Side-chain substitutions in a nanobody directed at ERCC4

The target was ERCC4 from Comamonadaceae, possibly a single domain of the protein: MAGKFPISVDMREQRSGVTQILERSQVVSVEYVELAVGDFVLSHDVVVERKEATDMINSILDRRLFGQVAQMKANYTRPIILIEGDIFNTRSAINPDALRGALSWLTVIEGVGLLHSRSAAETASFIEVATRHAQEGLGYDNPLRGSKPKDLAVLAHFAVEGLPGCGPGTAKKLLGHFGSAERVFAASVDELCAVKGIGRKTADQIRELLSFTVARS

The starting binder was a nanobody of 125 residues: DVQLVESGGGLVQPGGSLRLSCAASGRTFSSRAMGWFRQAPGKAREFVVAILGREDGDDAVSLEGRFTISRDNAKNTVYLQINSLRPEDTAVYYCASILFASRRLIGRPSQYQYWGQGTLVTVSS

Modelled complex:
């Protein structure tokens, strides 16, 4: 039976409206933990810090934001700041250029994800979707490579460049020697070593890959 | 509500090997970070090895290569294999668990929410 996706929620967030909604979620299950940084942990890699618009502004002005970001990045590879409310429409006298500068620093310099939410309900919905993506992905396999060439000659090079130790130069030598990708993939260690620039270590790595048996599910 | 039960401790000779088991309760086992710690008499609890339950495969962090960790999700069990045992490996070994752990802090006991009772390993001639 497909169960709910578990998430960690900081114990100090327990009384928030977001957490009350998440406790009733059909998508996630909440486990409360004392977190050193962040409010919601959606996977080993993804942490979310929820900031109401006023608190975001205050954390910029008192420089708390910078320390929080440093801690999040030190502990998680995909930190996210979620701003709840309109940061550009508050009672603060903060210079709008300072807000834009902080947001640019956060995303462009520090590479931290930035999400906007208008309410606790929308925040909860973002957490549910982000959790599904963090733990299950998009529901289809992403290709390991981008686009593929259409020309067969180029596509043969593309295929051989996928082998260990085989950059464009090595792939050119292999295809020049064997004449086709099929013959390259079928070549023994000794045959591969006959190609100038291919040592036994590289040939062994190629054969190790090509003979590898994936687990069948 | 996670319960952890270690087993497999005992008396072994230097140079030998031992495998400890930690049986865990709960439906989230495959997602959890699981760690092994040890505590010798009069010393602080020390990190040994841990494993993260990642979607793209488990990721393990070990203090030394003599310690390896593995996970059997079908049995809700994590194993600690200790090779080339030395007298200084004598300690009570504890299994610990938390749903998600930071890789940077995975070796800190304060990262872990649930703990087992421990199993004693004695290494002597």
């Amino acid at each position: 039976m497909a169960g709910k996706f578990p998430i960690s929620v900081d114990m100090r967030e327990q009384r928030s409206g977001v957490t009350q909604i998440l406790e009733r979620s059909q998508v996630v299950s909440v486990e409360y933990v004392e977190l050193a940084v962040g409010d919601f942990v959606l996977s080993h890699d993804v942490v979310v810090e929820r900031k109401e618009a006023t608190d975001m502004i205050n954390s910029i002005l008192d420089r708390r934001l910078f320390g929080q970001v440093a801690q999040m990045k030190a502990n998680y590879t995909r930190p996210i700041i979620l701003i709840e409310g309109d940061i550009f429409n508050t009672r603060s006298a903060i210079n709008p250029d300072a807000l834009r500068g902080a947001l640019s620093w956060l995303t462009v310099i520090e590479g931290v994800g930035l999400l906007h939410s208008r309410s606790a309900a929308e925040t909860a919905s973002f957490i549910e979707v982000a959790t599904r993506h963090a733990q299950e992905g998009l529901g289809y396999d992403n290709p390991l490579r981008g686009s593929k060439p259409k020309d067969l000659a180029v596509l043969a090079h593309f295929a051989v460049e996928g082998l260990p130790g085989c950059g464009p130069g090595t792939a050119k030598k292999l295809l020049g020697h064997f004449g086709s990708a099929e013959r390259v993939f079928a070549a023994s260690v000794d045959e591969l070593c006959a190609v100038k620039g291919i040592g036994r270590k590289t040939a062994d790595q190629i054969r190790e890959l090509l003979s590898f048996t994936v687990a069948r599910s | 509500d996670v319960q952890l039960v270690e087993s497999g401790g005992g008396l072994v000779q230097p140079g030998g090997s031992l495998r400890l088991s930690c049986a865990a309760s709960g439906r989230t086992f495959s997602s959890r970070a699981m760690g092994w710690f040890r505590q010798a008499p009069g010393k602080a609890r020390e990190f040994v090895v841990a494993i993260l339950g990642r979607e793209d495969g488990d990721d393990a962090v070990s203090l030394e290569g003599r310690f390896t960790i593995s996970r059997d999700n079908a049995k809700n069990t994590v194993y600690l294999q200790i090779n080339s045992l030395r007298p200084e490996d004598t300690a009570v070994y504890y299994c610990a668990s938390i749903l998600f752990a930071s890789r940077r802090l995975i070796g800190r006991p304060s990262q872990y929410q649930y703990w087992g009772q421990g199993t004693l390993v004695t290494v002597s001639s």

The site combined target strands bearing Pro6, Ile7, Glu31 to Val33 and Val41 to Ser43 with the His44–Asp45 loop and the helical residues Ala74, Asn75 and Gln135. At the outset, the binder's CDR3 lay across the strands and reached Asn75, CDR1 met Pro6, Glu31 and His44, and CDR2 lay against the loop. Residues are numbered sequentially along each chain, without an antibody numbering scheme.

All structures and outcomes here were computed, and none was measured. Each variant was made from, and compared with, the best design so far, called the parent sequence.

The first variant, T28Y/L52I, was predicted to improve binding. In CDR1, Thr28 had rested against the target's Pro6, and the larger tyrosine kept that contact while reaching Ser29. In CDR2, isoleucine lay against the target's His44 as leucine had. The wider reach of the aromatic ring is a plausible source of the gain, but neither substitution was tried alone. Both were carried forward.

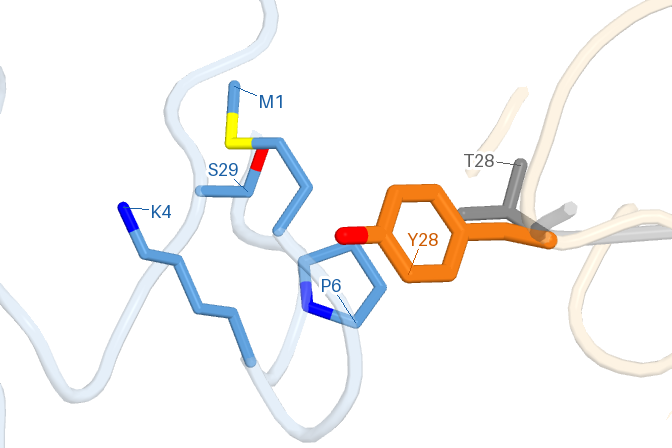
T28Y near target Lys4, Pro6 and Ser29, with the old side chain in gray, the new one in orange and target residues in blue. Only one of the repeated predictions is pictured each time, with dashes for its possible hydrogen bonds; the text goes by what most predictions agree on, which may be fewer bonds.

F100P, in CDR3, was strongly disfavored by the calculation. The binder's Phe100 had spanned the target's Pro6, Ile7, Val41, Leu42, Ser43 and His44, a largely nonpolar patch suited to a broad ring. With proline there, the nanobody could not be placed reliably. Proline offers less surface and restricts the backbone, so either lost packing or a distorted loop could have been responsible.

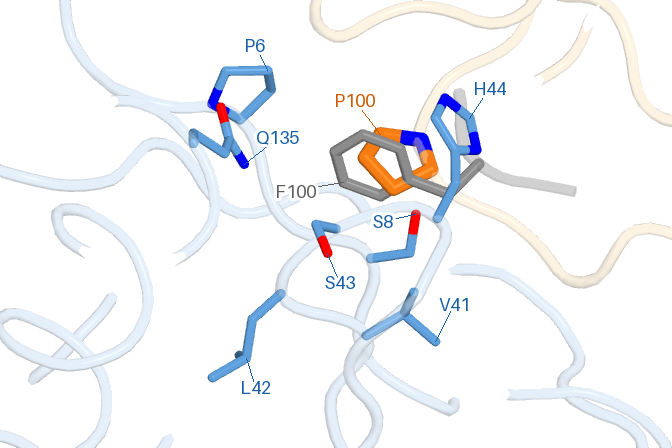
F100P beside target Pro6 and the stretch from Val41 to His44.

With L99S/Q113W, both in CDR3, the modelled interface deteriorated sharply. In the parent sequence, Leu99 had nestled against the target's Pro6, Ile7 and Glu31, while Gln113 hydrogen-bonded to the backbone of target Tyr32 and touched Val33. The variant had no dependable bound arrangement. Serine may have been too small and polar to replace leucine, and tryptophan too bulky to replace glutamine, but their effects could not be separated.

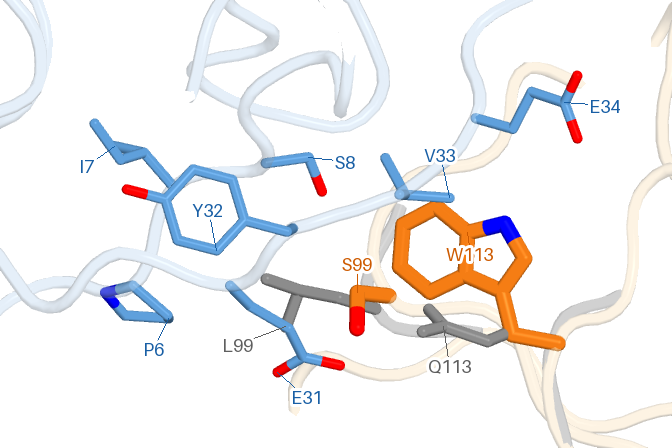
L99S/Q113W laid onto the earlier design's pose, with target Pro6, Ile7, Glu31, Tyr32 and Val33.

Y28L/F100R was predicted to impair binding severely. It removed the CDR1 ring that lay against the target's Pro6 and Ser29, along with the CDR3 ring that covered the patch around Val41, and the binder's position became uncertain. Putting charged arginine on a mostly nonpolar surface was probably costly, although the leucine may have contributed.

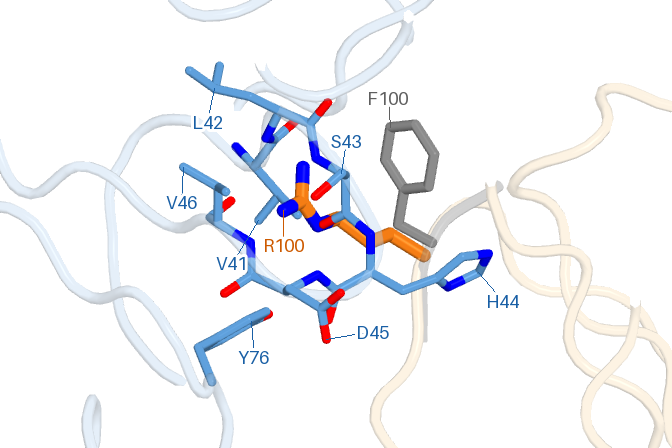
F100R superimposed on the earlier design's pose, beside target residues Val41 to Val46.

S31Y, in CDR1, made the modelled interaction stronger. Ser31 had used its backbone to hydrogen-bond to the target's His44. Tyrosine preserved that bond and added packing against target Pro6 and Gln135, which apparently outweighed a lost contact between binder Ile98 and target Val33. A residue that binds only through its backbone can thus have room for a more useful side chain. S31Y joined T28Y and L52I in the parent sequence.

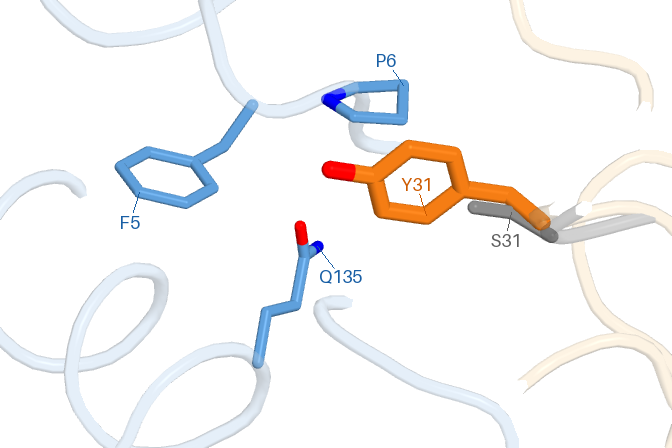
S31Y with target Phe5, Pro6 and Gln135.

Y114A, in CDR3, was computed to be unfavorable. Tyr114 had formed a hydrogen bond to the target's Glu31, whereas alanine made no lasting contact. Elsewhere, binder Tyr31 lost its bond to His44, Arg54 its salt bridge to Asp45, and Phe100 its contact with Ile7. These scattered losses suggested that the tyrosine helped hold the whole nanobody in position.

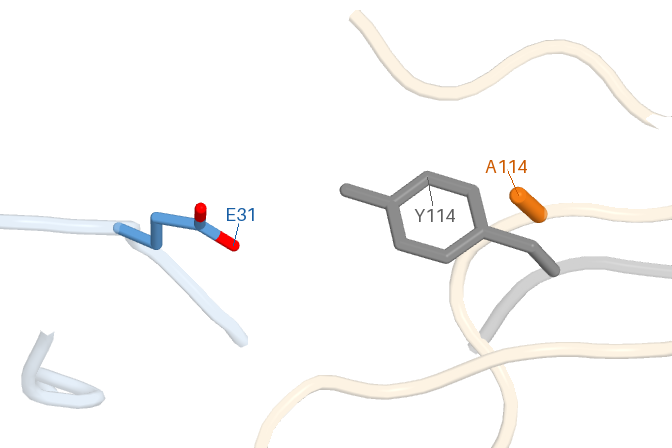
Y114A next to target Glu31.

F100P was then tried on the parent sequence containing Tyr31, and it was again predicted to impair binding greatly. As before, removing the ring that stretched from target Pro6 to His44 left no reliable placement. The added CDR1 packing evidently could not compensate.

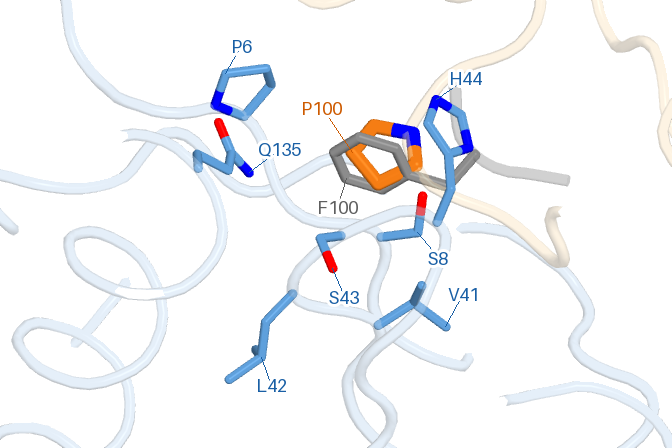
F100P with target Pro6, Val41, Leu42, Ser43 and His44.

The modelled interaction became much weaker with Y31Q/Y114R. Binder Gln31 retained the backbone bond to the target's His44 and the contact with Pro6, but no longer lay against Gln135. Binder Arg114 found no steady partner, although the tyrosine it replaced had bonded to the acidic Glu31. An opposite charge nearby therefore did not guarantee a salt bridge. Either loss could have contributed to the decline.

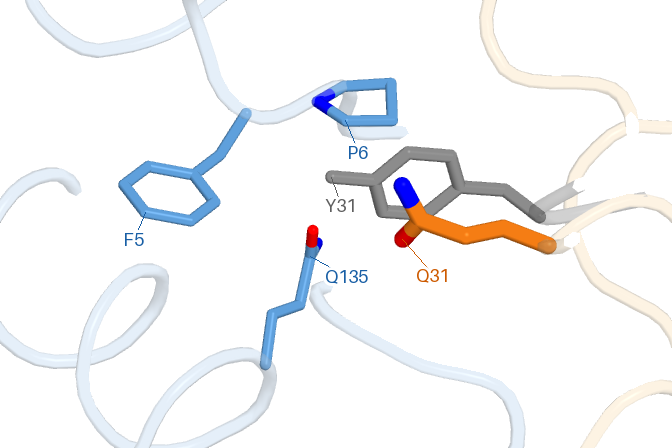
Y31Q alongside target Phe5, Pro6 and Gln135.

The calculation heavily disfavored I52N/Q113D. In CDR2, Asn52 stayed against the target's His44 and added a hydrogen bond to it. In CDR3, the shorter Asp113 lost the bond to the backbone of target Tyr32 and only grazed Val33, and its charge may have been unwelcome near Glu31. Other contacts shifted too. Binder Arg27 reached Met1, and Ser102 exchanged its bond to the Asn75 backbone for one to the side chain while touching Tyr76. Meanwhile, binder Arg54 lost its salt bridge to Asp45, and Ala101 its backbone bond to His44. New contacts alone were thus a poor guide to the outcome.

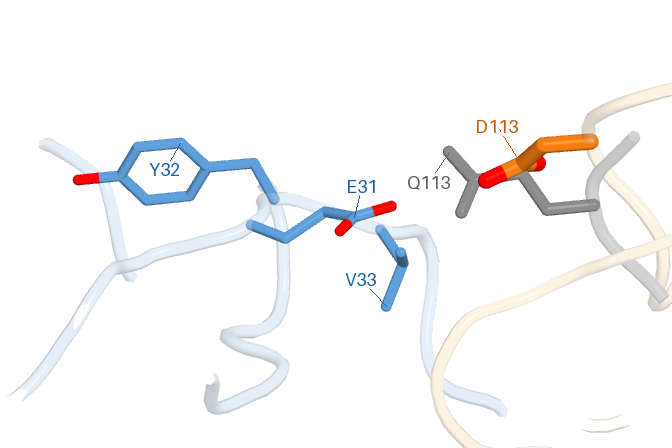
Q113D facing target Glu31, Tyr32 and Val33.

Y28S weakened the modelled interaction. In the current parent sequence, Tyr28 lay against the target's Pro6 and Ser29 and also hydrogen-bonded to the backbone of Lys4. Serine kept only the Pro6 contact. Both side chains carry a hydroxyl, so the difference probably came from the ring, which supplies packing surface and holds that hydroxyl farther out.

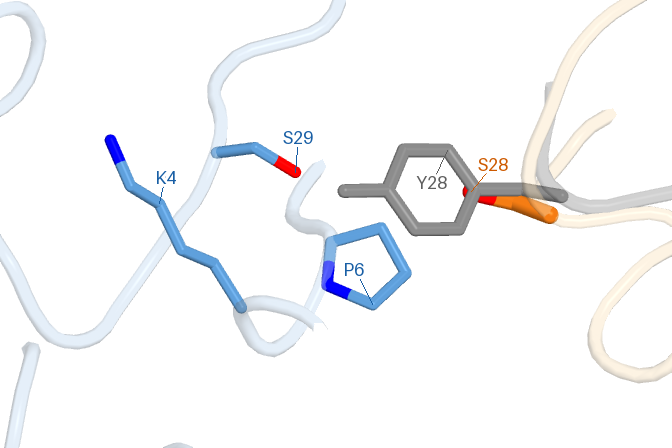
Y28S with target Lys4, Pro6 and Ser29.

Y28V/S102N was computed to be highly unfavorable. Binder Val28 made no stable contact, giving up the target's Lys4, Pro6 and Ser29. In CDR3, Asn102 touched target Asn75 and bonded to its backbone just as serine had, while binder Phe100 lost contact with Ile7. The visible losses pointed mainly to position 28, though the larger Asn102 might also have disturbed its loop.

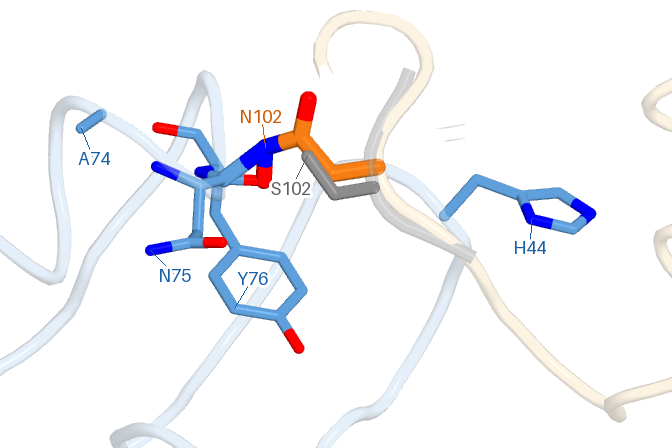
S102N among target His44, Ala74, Asn75 and Tyr76.

The modelled interface deteriorated with L99I. The binder's leucine had touched target Pro6, Ile7 and Glu31, whereas isoleucine touched Pro6 and Ser8. Binder Tyr31 also parted from Gln135. Leucine and isoleucine are equal in size and similarly hydrophobic, but isoleucine branches closer to the backbone, so shape appeared to matter at this position.

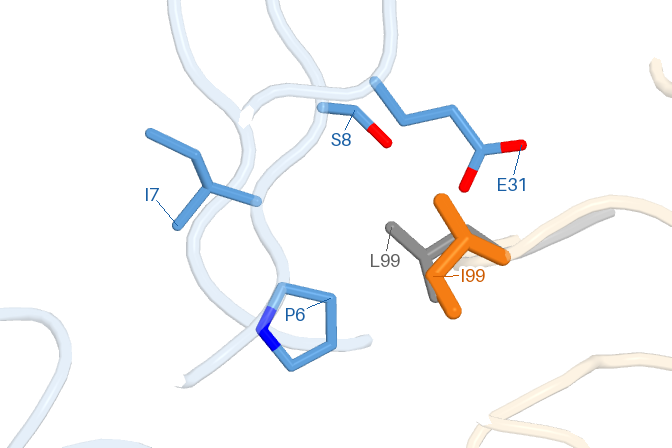
L99I beside target Pro6, Ile7, Ser8 and Glu31.

F100N was predicted to impair binding. Asparagine hydrogen-bonded to the backbone of target Pro6, but of the patch that phenylalanine had covered it packed only against Ser43. Binder Ser102 gained a backbone bond with His44 and a contact with Tyr76, and Arg104 came against Asn75. In exchange, binder Tyr28 lost its bond to Lys4, Tyr31 its bond to His44, and Ile52 its contact with His44. A neutral polar side chain thus still allowed a modelled complex, but the new contacts apparently did not repay the loss of the ring.

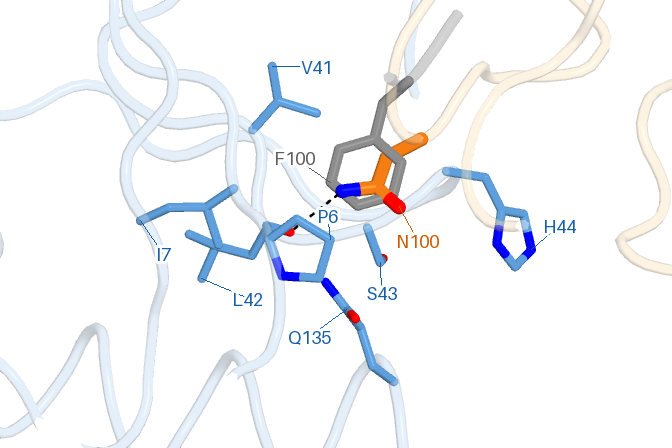
F100N with target Pro6, Ile7 and the stretch from Val41 to His44.

R27I/F100D made the modelled interaction far weaker. In CDR1, Arg27 had only brushed the target's Ser29, whereas Phe100 had been in broad contact with the site. The variant could not be positioned with confidence. A short, charged aspartate on the nonpolar patch was the likelier cause, although R27I was never examined separately.

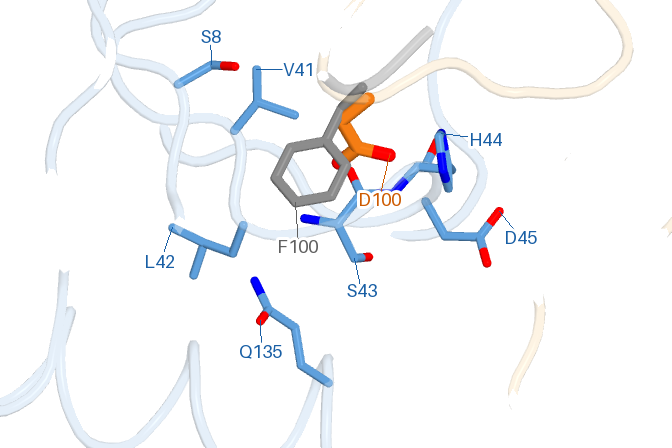
F100D laid onto the earlier design's pose, near target Ser8 and residues Val41 to Asp45.

The best design overall was T28Y/L52I/S31Y, which the calculation favored by a wide margin over the starting nanobody, with moderate confidence in its predicted interface. Its sequence was: DVQLVESGGGLVQPGGSLRLSCAASGRYFSYRAMGWFRQAPGKAREFVVAIIGREDGDDAVSLEGRFTISRDNAKNTVYLQINSLRPEDTAVYYCASILFASRRLIGRPSQYQYWGQGTLVTVSS

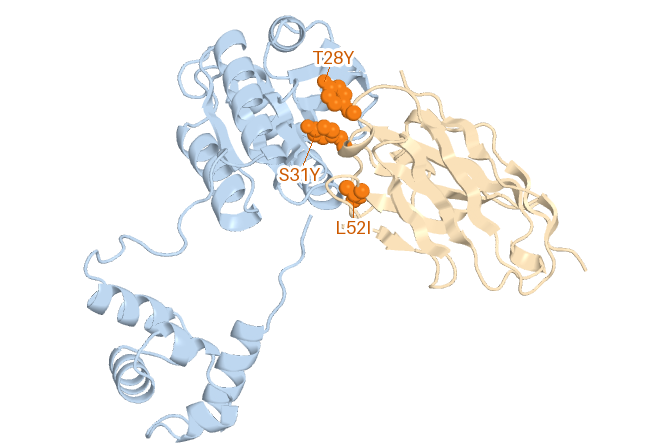
The whole final complex, with the target in pale blue, the binder in pale orange and the side chains that differ from the start as orange spheres.

Taken together, the predictions favored a binder that surrounded the target's Pro6 with large, well-fitting side chains. In CDR3, that meant phenylalanine at 100 to cover the patch extending to His44, and leucine rather than isoleucine at 99. In CDR1, it meant tyrosines at 28 and 31, the former reaching target Lys4 and Ser29 and the latter Gln135. Isoleucine at 52 was compatible with packing against His44, though its own benefit was not established.

Around this core, the favored design kept polar links from binder Gln113 to the Tyr32 backbone, from Arg32 and Tyr114 to Glu31, from Arg54 to Asp45, from Ser102 to the Asn75 backbone, and from the backbones of Tyr31 and Ala101 to His44. The predictions argued against proline or asparagine at 100 and against small side chains at 28, 31 or 114. On the less direct evidence of paired substitutions, they also argued against a charge at 100, serine at 99, arginine at 114, and tryptophan or aspartate at 113.